Tuning a minibinder against a CRAL-TRIO protein from Stomoxys calcitrans

The target is a CRAL-TRIO domain-containing protein from the stable fly, Stomoxys calcitrans, possibly just one domain of it. The site lies toward its C-terminal end and combines helices, a strand and loops. All structures and changes in binding here come from prediction, not experiment.

Target sequence: MPPYDNPEIQPNEDVYRLGQYGYQMKDRIYLARFYYRASRNLEETKLLIEANYHFRSKHPNVFFNRDPDSDSIQQSTEFFHMVTLPGLTTDNSRVTLVKLKSTDANMMHHIEDVKYLFTFYDYRVSLPDVVENGKPYIVNGVIQIVDMKGITMRHAAKTSFTILAAAIKYLQKCCPSTLKGLHLVNCPSYINRLFAW

Starting binder, 77 residues: DEEEEEDKEKIKEYLKFLMDSIDDEQARFLMFLYSLGKGDIEAFLEFLEYVLKMDKDERKEWLKDFMETVEFLRNFR

Computed backbone of the complex, before any changes:
Amino acid sequence: MPPYDNPEIQPNEDVYRLGQYGYQMKDRIYLARFYYRASRNLEETKLLIEANYHFRSKHPNVFFNRDPDSDSIQQSTEFFHMVTLPGLTTDNSRVTLVKLKSTDANMMHHIEDVKYLFTFYDYRVSLPDVVENGKPYIVNGVIQIVDMKGITMRHAAKTSFTILAAAIKYLQKCCPSTLKGLHLVNCPSYINRLFAW
Amino acid sequence: DEEEEEDKEKIKEYLKFLMDSIDDEQARFLMFLYSLGKGDIEAFLEFLEYVLKMDKDERKEWLKDFMETVEFLRNFR
Repeated sequence: MPPYDNPEIQPNEDVYRLGQYGYQMKDRIYLARFYYRASRNLEETKLLIEANYHFRSKHPNVFFNRDPDSDSIQQSTEFFHMVTLPGLTTDNSRVTLVKLKSTDANMMHHIEDVKYLFTFYDYRVSLPDVVENGKPYIVNGVIQIVDMKGITMRHAAKTSFTILAAAIKYLQKCCPSTLKGLHLVNCPSYINRLFAW
Repeated sequence: DEEEEEDKEKIKEYLKFLMDSIDDEQARFLMFLYSLGKGDIEAFLEFLEYVLKMDKDERKEWLKDFMETVEFLRNFR
């Protein structure tokens, strides 16, 4: 979906040359993110892109068949917010927040909820992070905040930890942006006891 | 209550079945989760029913991922 209004991305020459060989501007922003995450090393960029593709192919249940207008994705948008906070941190990281919209655990459908998360991330990585003077810019860092307020034992029981572990591995190893931090805030007491294992 | 006793009997049956397909550390973790879930037996039964839908190898990997996730996230709260 995300078309680019201003295609001026300032990658190094090697990533720019990929754009000149027929890649669309959305692909250039996407590729530039991998390039920046790989410390502007072209060979490492190729490896990261291949790891991303490989990871997606191993997890079709959360990466494929992701119609944002589907009933299941719409249910997820009624269960929780996934939003990008305005501005950047002082070290130029983009902050995203996940928080419950409803505390009703019956609204939780964890595989579909992760589909929604990945749909949101894919949409956001195709867009610039900052537009100044009509020029698009990206930042490499992402900080994920998860507001745990209102999470109960019923939510925990409905959690697919296989899918949660996969989502974390994706963010750490394969995501086009560098995960600078993952912060769980407002944790209920039973979560603290679980962490005492 | 008759419903709660029925749920407890299902939990016993499910735990007995699961113990044959997981290692000792996974079994201890599962019993730990049960101790956390004593305030909501229905939620723990739903959890076990979810785990039981997996085949043997999938279940072992899922529990491994769960335990690793708990350990990893301990550092982020």

Each trial mutates the template, meaning the best binder so far. Mutations are always in the binder, and the residues they are said to contact are always the target's.

Trial 1. Asp40Glu + Trp62Asn + Leu73Phe + Phe76Arg changes a salt-bridge partner of target Arg154 and three hydrophobic residues, which touch Phe161, Ile168/Phe195 and Leu182 respectively. The set is predicted to be very unfavorable for binding. No reliable complex emerges, so the cause is uncertain, though disturbing three nonpolar contacts at once is plausibly costly.

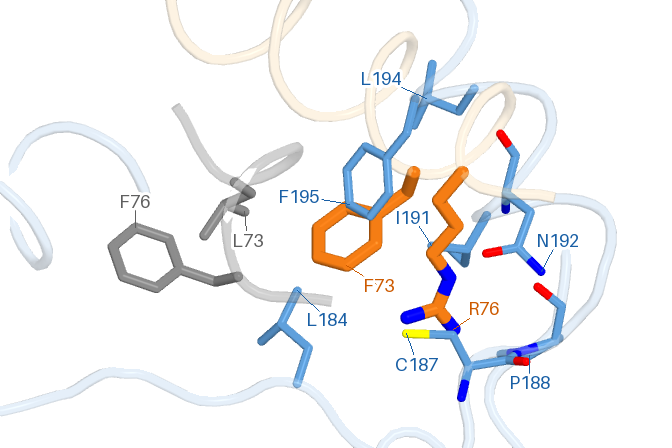
Leu73Phe and Phe76Arg, overlaid on the template's pose near target Leu184 and Phe195, with old side chains gray, new ones orange and target residues blue. In every panel, a dashed line is a polar contact in that particular model; the text follows the consensus of the predictions, so the two can differ.

Trial 2. Phe29Leu + Leu73Gln alters a helix 2 ring lying against target Leu194 and Trp197, and a helix 4 leucine touching Ile168 and Phe195. This binder falls far below the template in predicted binding. Its placement is unresolved, but a polar amide seems a poor substitute among hydrophobic neighbors, and leucine covers less surface than phenylalanine.

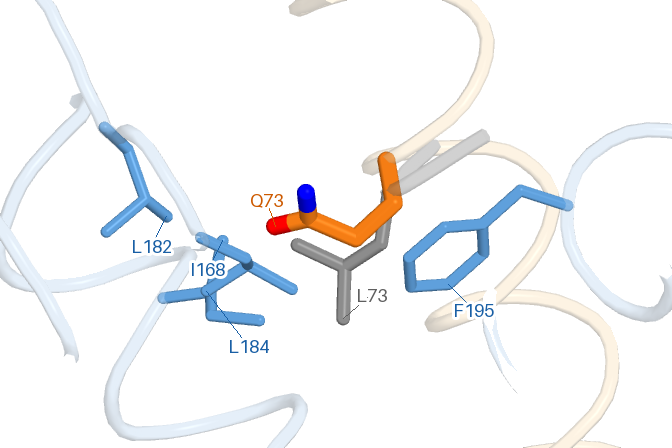
Leu73Gln with target Ile168, Leu182, Leu184 and Phe195.

Trial 3. In Glu25Trp + Phe32Val + Phe47Lys + Leu73Trp, the old residues respectively graze target Trp197, cover Leu194/Trp197, rest on Ala157 and meet Ile168/Phe195. The variant is expected to bind much less avidly than the template. The model cannot dock it convincingly. Every Leu73 replacement so far has failed, suggesting a demand for both fit and hydrophobicity, although none was tested alone.

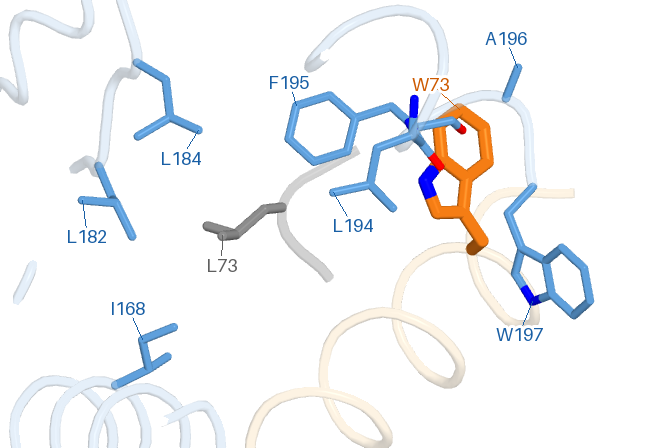
Leu73Trp, overlaid on the template's pose, with target Ile168, Leu184 and Phe195.

Trial 4. Glu46Arg + Phe66Tyr + Phe72His + Arg77Lys replaces a salt-bridge partner of target Arg154, rings on Phe161 and Ile168/Gln172, and an arginine that hydrogen-bonds to Asn192 and touches Phe195. The computed effect on binding is strongly unfavorable. With no trustworthy pose, one can only suspect the charge reversal facing Arg154 or the added polarity in both rings.

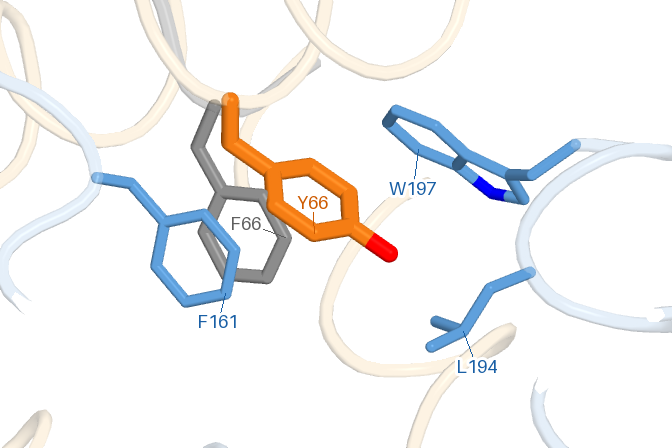
Phe66Tyr with target Phe161, Leu194 and Trp197.

Trial 5. Phe29Ile + Leu36Lys changes two helix 2 residues that share target Leu194, with the first also touching Trp197 and the second Arg193. This version badly underperforms the template in modelled binding. No clear binding mode appears. Lysine could be repelled by Arg193, and isoleucine lacks a flat face to offer Trp197.

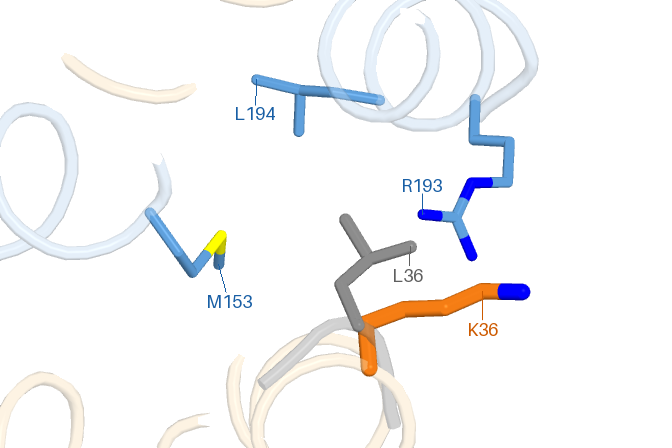
Leu36Lys, overlaid on the template's pose, with target Met153, Arg193 and Leu194.

Trial 6. Leu36Ala + Asp40Glu + Thr69Ile + Phe72Tyr changes residues contacting target Arg193/Leu194, Arg154, Leu164 and Ile168/Gln172, in that order. The binder is predicted to bind more avidly than the template and takes its place. Ile69 now spans target Phe161, Leu164 and Ala165, while Tyr72 keeps Ile168 and hydrogen-bonds to Gln172. The backbone of Ala36 hydrogen-bonds to Arg193, but Glu40 gives up the salt bridge and only brushes Tyr190. Wider nonpolar coverage and the new hydrogen bonds probably outweigh that loss, though no single mutation can claim the gain.

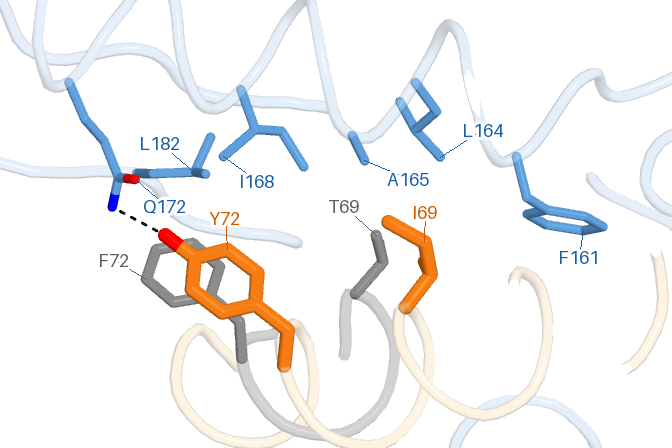
Thr69Ile and Phe72Tyr with target Phe161, Leu164, Ala165, Ile168 and Gln172.

Trial 7. Phe66Trp + Phe76Ser + Arg77Trp starts from a ring touching target Phe161 and Leu194, another touching Leu182 while bonding backbone to backbone with Leu184, and the arginine at Asn192 and Phe195. Together they are highly unfavorable for predicted binding. The complex is poorly defined. Serine would leave Leu182 uncovered, and either tryptophan may be too bulky.

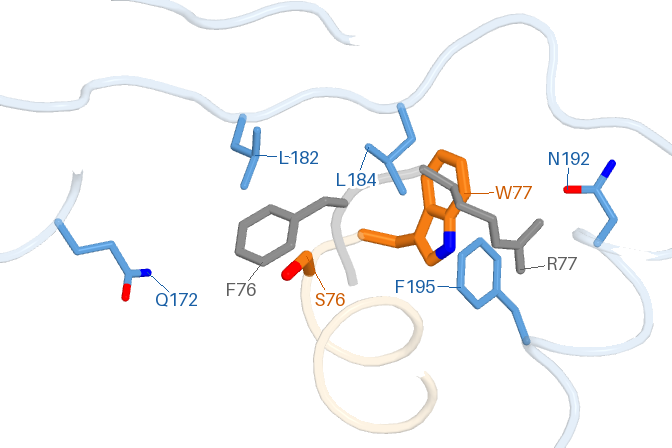
Arg77Trp and Phe76Ser, overlaid on the template's pose, with target Leu182, Leu184, Asn192 and Phe195.

Trial 8. Arg28Phe + Ala36Phe + Arg74Phe replaces an arginine against target Trp197, the alanine beside Arg193, and an arginine that hydrogen-bonds to the backbone of Phe195 and Trp197. This binder trails the template by a wide margin in computed binding. No dependable pose results. Phenylalanine cannot make arginine's side-chain hydrogen bonds, and a ring at binder position 36 may crowd a close approach.

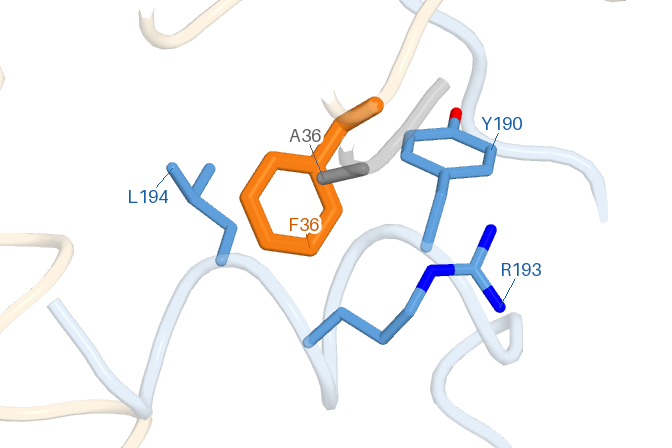
Ala36Phe, overlaid on the template's pose, with target Tyr190, Arg193 and Leu194.

Trial 9. Glu25Asp + Phe29Tyr + Phe32Tyr + Glu40Arg changes two glutamates that skim target Trp197 and Tyr190, plus the two rings over Leu194 and Trp197. The prediction is for far weaker binding than the template's. The docking is too uncertain to assign blame, but the hydroxyls may lack partners, and arginine adds positive charge to a site bearing target Arg154 and Arg193.

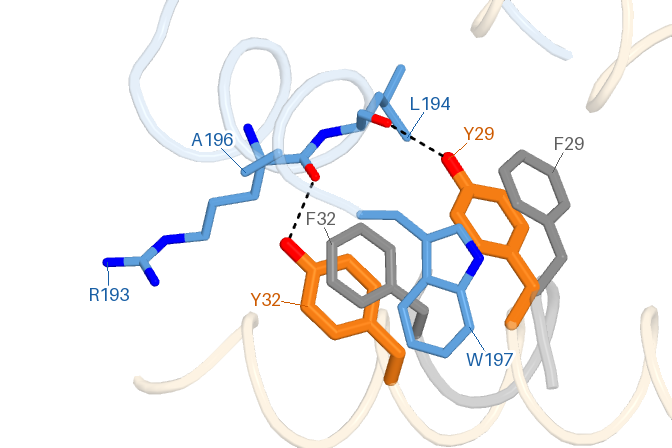
Phe32Tyr and Phe29Tyr with target Arg193, Leu194, Ala196 and Trp197.

Trial 10. Leu33His + Ala43Glu + Phe76Ala alters residues lying against target Met153/Leu194, Arg154 and Leu182. The combination is modelled as very unfavorable for binding. It yields no credible complex. Histidine is polar for that hydrophobic spot, glutamate may not fit despite its complementary charge, and alanine removes the ring covering Leu182.

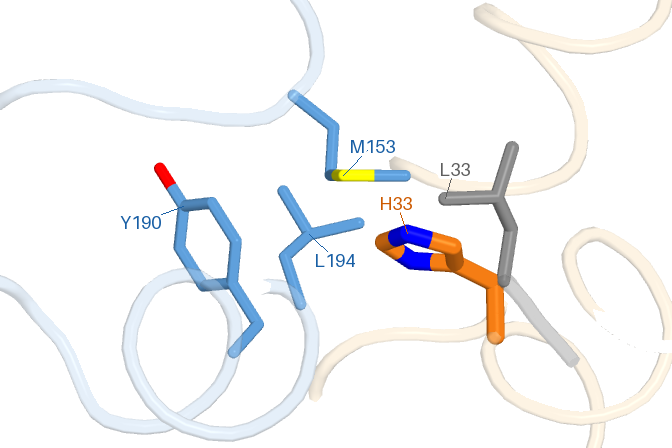
Leu33His with target Met153, Tyr190 and Leu194.

Trial 11. Tyr50Gln + Trp62Asn replaces two aromatics touching target Ala157, of which the tryptophan also contacts Phe161 and hydrogen-bonds to the Thr159 backbone. This binder outperforms the template in predicted binding and is carried forward. Gln50 only grazes Ala157, and Asn62 only grazes Phe161 and Thr162, while binder Asp65 gains contact with target Ala165 and binder Arg77 with target Cys187. The contacts do not really explain the gain, though less bulk may let the helices settle. Both Trp62Asn and Asp40Glu have now appeared in improved designs, so neither is likely to explain trial 1 alone.

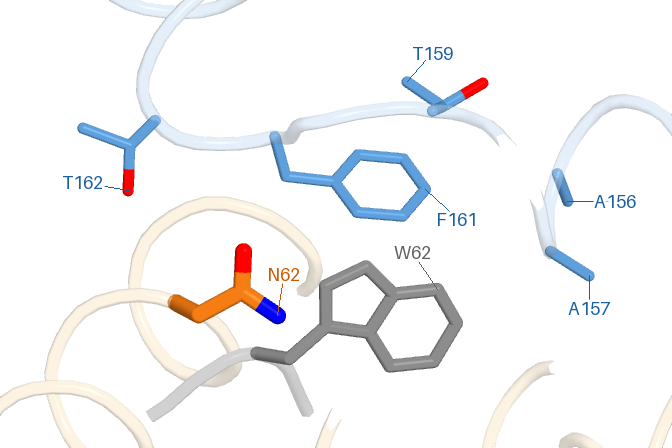
Trp62Asn with target Ala157, Thr159, Phe161 and Thr162.

Trial 12. Phe32Arg + Arg74Met + Asn75Gly changes the ring on target Leu194, Ala196 and Trp197, the arginine bonded to the Phe195 and Trp197 backbone, and a residue with no stable contact. The variant is expected to bind far less avidly than the template. Arg32 still reaches Leu194 and Trp197 and hydrogen-bonds to the Leu194 backbone, but Met74 keeps only nonpolar contact with Phe195. Binder Phe29 loses both Leu194 and Trp197, and binder Phe66 loses Leu194, suggesting that the whole hydrophobic cluster loosens.

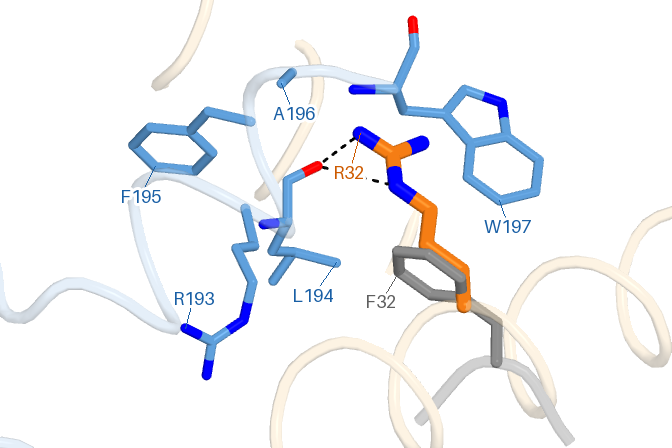
Phe32Arg with target Leu194, Ala196 and Trp197.

Trial 13. Phe29Gln + Phe66Trp + Met67Leu changes residues touching target Leu194/Trp197, Phe161/Leu194 and Trp197. These mutations are sharply unfavorable for computed binding. The binder finds no convincing position. All three belong to one hydrophobic cluster, which probably tolerates neither an amide nor much reshaping.

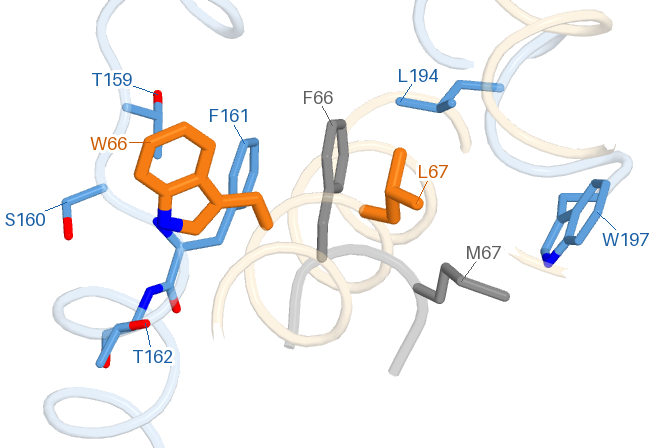
Phe66Trp and Met67Leu, overlaid on the template's pose, with target Phe161, Leu194 and Trp197.

Trial 14. Phe32Arg + Tyr72Phe revisits the ring on target Leu194, Ala196 and Trp197, and removes the hydroxyl from the tyrosine that touches Ile168 and bonds to Gln172. This binder greatly underperforms the template in the prediction. Phe72 contacts Ile168, Gln172 and Leu182 but makes no hydrogen bond. Arg32 again bonds to the Leu194 backbone, and binder Phe29 again loses Leu194. That repetition points to the arginine disturbing the cluster, though the missing hydroxyl may also matter.

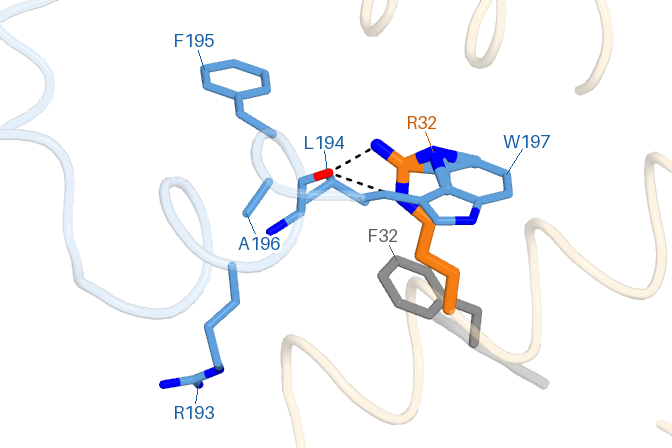
Phe32Arg with target Arg193, Leu194 and Trp197.

Trial 15. In Phe29Leu + Glu42Leu + Phe47Tyr + Met67His, the old residues respectively cover target Leu194/Trp197, brush Arg154, rest on Ala157 and touch Trp197. Predicted binding is much weaker than the template's. No reliable pose supports an explanation. Still, every variant lacking Phe29 has fared poorly, consistent with a need for that ring, although other mutations always came along.

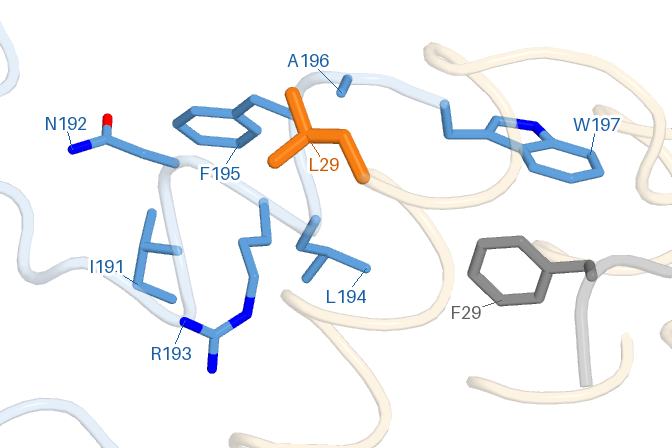
Phe29Leu, overlaid on the template's pose, with target Leu194 and Trp197.

Trial 16. Gly37Ala + Gly39Asp + Ala43Gly changes a glycine just reaching target Tyr190, a loop glycine with no lasting contact, and an alanine against Met153 and Arg154. The set is predicted to be strongly favorable for binding and becomes the template. Ala37 contacts Met153, Asp39 forms a salt bridge with Arg193, and Gly43 touches the target only lightly. Binder Leu33 and Ala36 also pick up target Leu194. The charge pair and a snugger fit around Met153 are plausible reasons, but their shares cannot be separated.

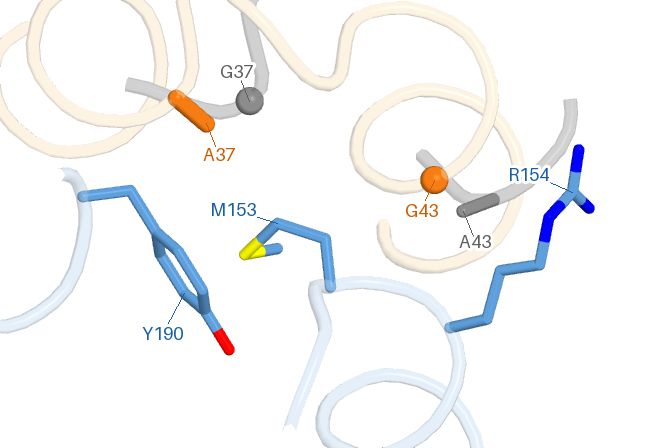
Ala43Gly and Gly37Ala with target Met153, Arg154 and Tyr190.

Trial 17. Glu40Tyr + Phe44Met + Glu61Gln + Val70Ala begins with a glutamate that now touches target Thr152, Met153 and Tyr190 and hydrogen-bonds to the Met153 backbone. The others contact Met153, Thr162 (faintly) and Leu194/Phe195/Trp197. This binder falls well short of the template, by a large margin, in modelled binding. Tyr40 retains only Tyr190, while Met44, Gln61 and Ala70 merely skim Met153, Thr162 and Phe195. Losing the hydrogen bond and thinning two hydrophobic patches probably explains the drop.

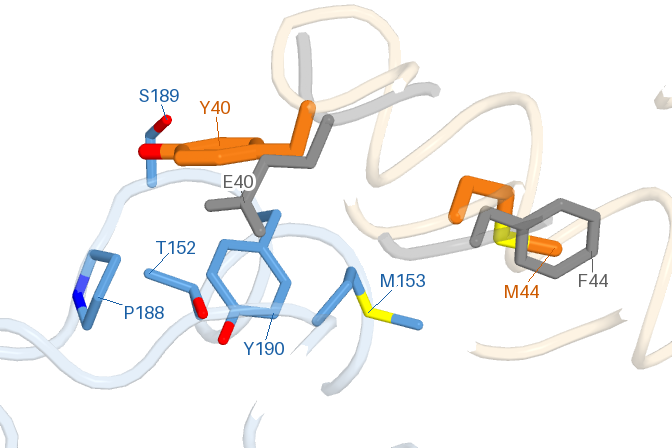
Glu40Tyr and Phe44Met with target Thr152, Met153 and Tyr190.

Trial 18. Glu40Ala + Phe44Glu + Glu46Asp changes the glutamate bonded to the target's Met153 backbone, the ring against Met153, and a salt-bridge partner of Arg154. The variant is expected to bind far less avidly than the template. Its pose is undetermined, but alanine cannot make that side-chain bond, a carboxylate suits methionine poorly, and aspartate may not reach Arg154.

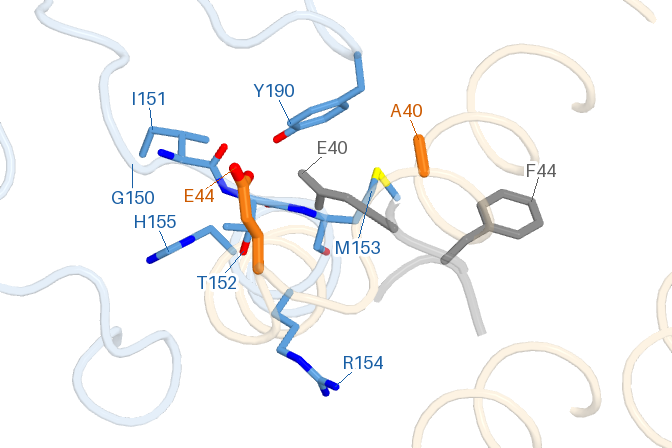
Glu40Ala and Phe44Glu, overlaid on the template's pose, with target Thr152, Met153 and Arg154.

The best design is that of trial 16, which also carries the mutations of trials 6 and 11. Its interface is modelled with confidence, and its predicted binding is far better than the starting binder's.

Final binder: DEEEEEDKEKIKEYLKFLMDSIDDEQARFLMFLYSAAKDEIEGFLEFLEQVLKMDKDERKENLKDFMEIVEYLRNFR

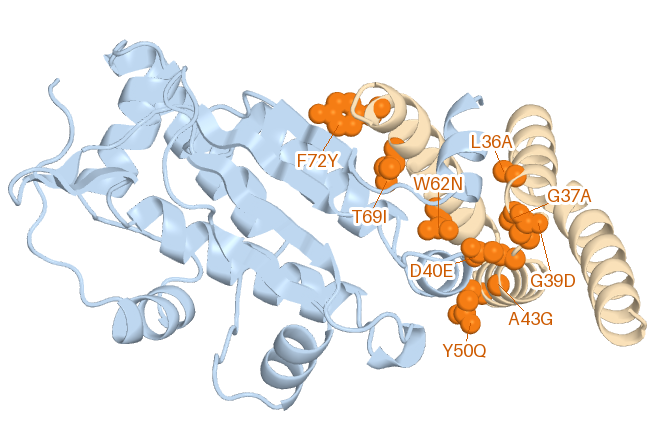
The whole final complex, with the target pale blue, the binder pale orange and side chains that differ from the start as orange spheres.

So what does this target want? Mutations always came in groups, so preferences at single positions are inferences. Above all, the predictions favor hydrophobic cover for target Leu194, Phe195 and Trp197, supplied by binder Phe29, Phe32, Phe66, Met67, Val70 and Leu73. They also favor isoleucine at binder position 69 against the target's Phe161 to Ile168 stretch, tyrosine at 72 bonding to Gln172, and phenylalanine at 76 over Leu182.

Around target Met153, the preferred binder has nonpolar Leu33, Phe44 and Phe47, small residues at 36, 37 and 43, and Glu40 bonding to the backbone. Acids suit the target's arginines, with binder Asp39 facing Arg193 and binder Glu42 and Glu46 facing Arg154. Binder Arg74 bonds to the Trp197 backbone, while positions 50 and 62 do well with polar amides.

The predictions argue against charged or polar groups in the hydrophobic cluster, enlarging binder residues 66 or 73, stripping the ring from 76, and adding positive charge near the target's arginines.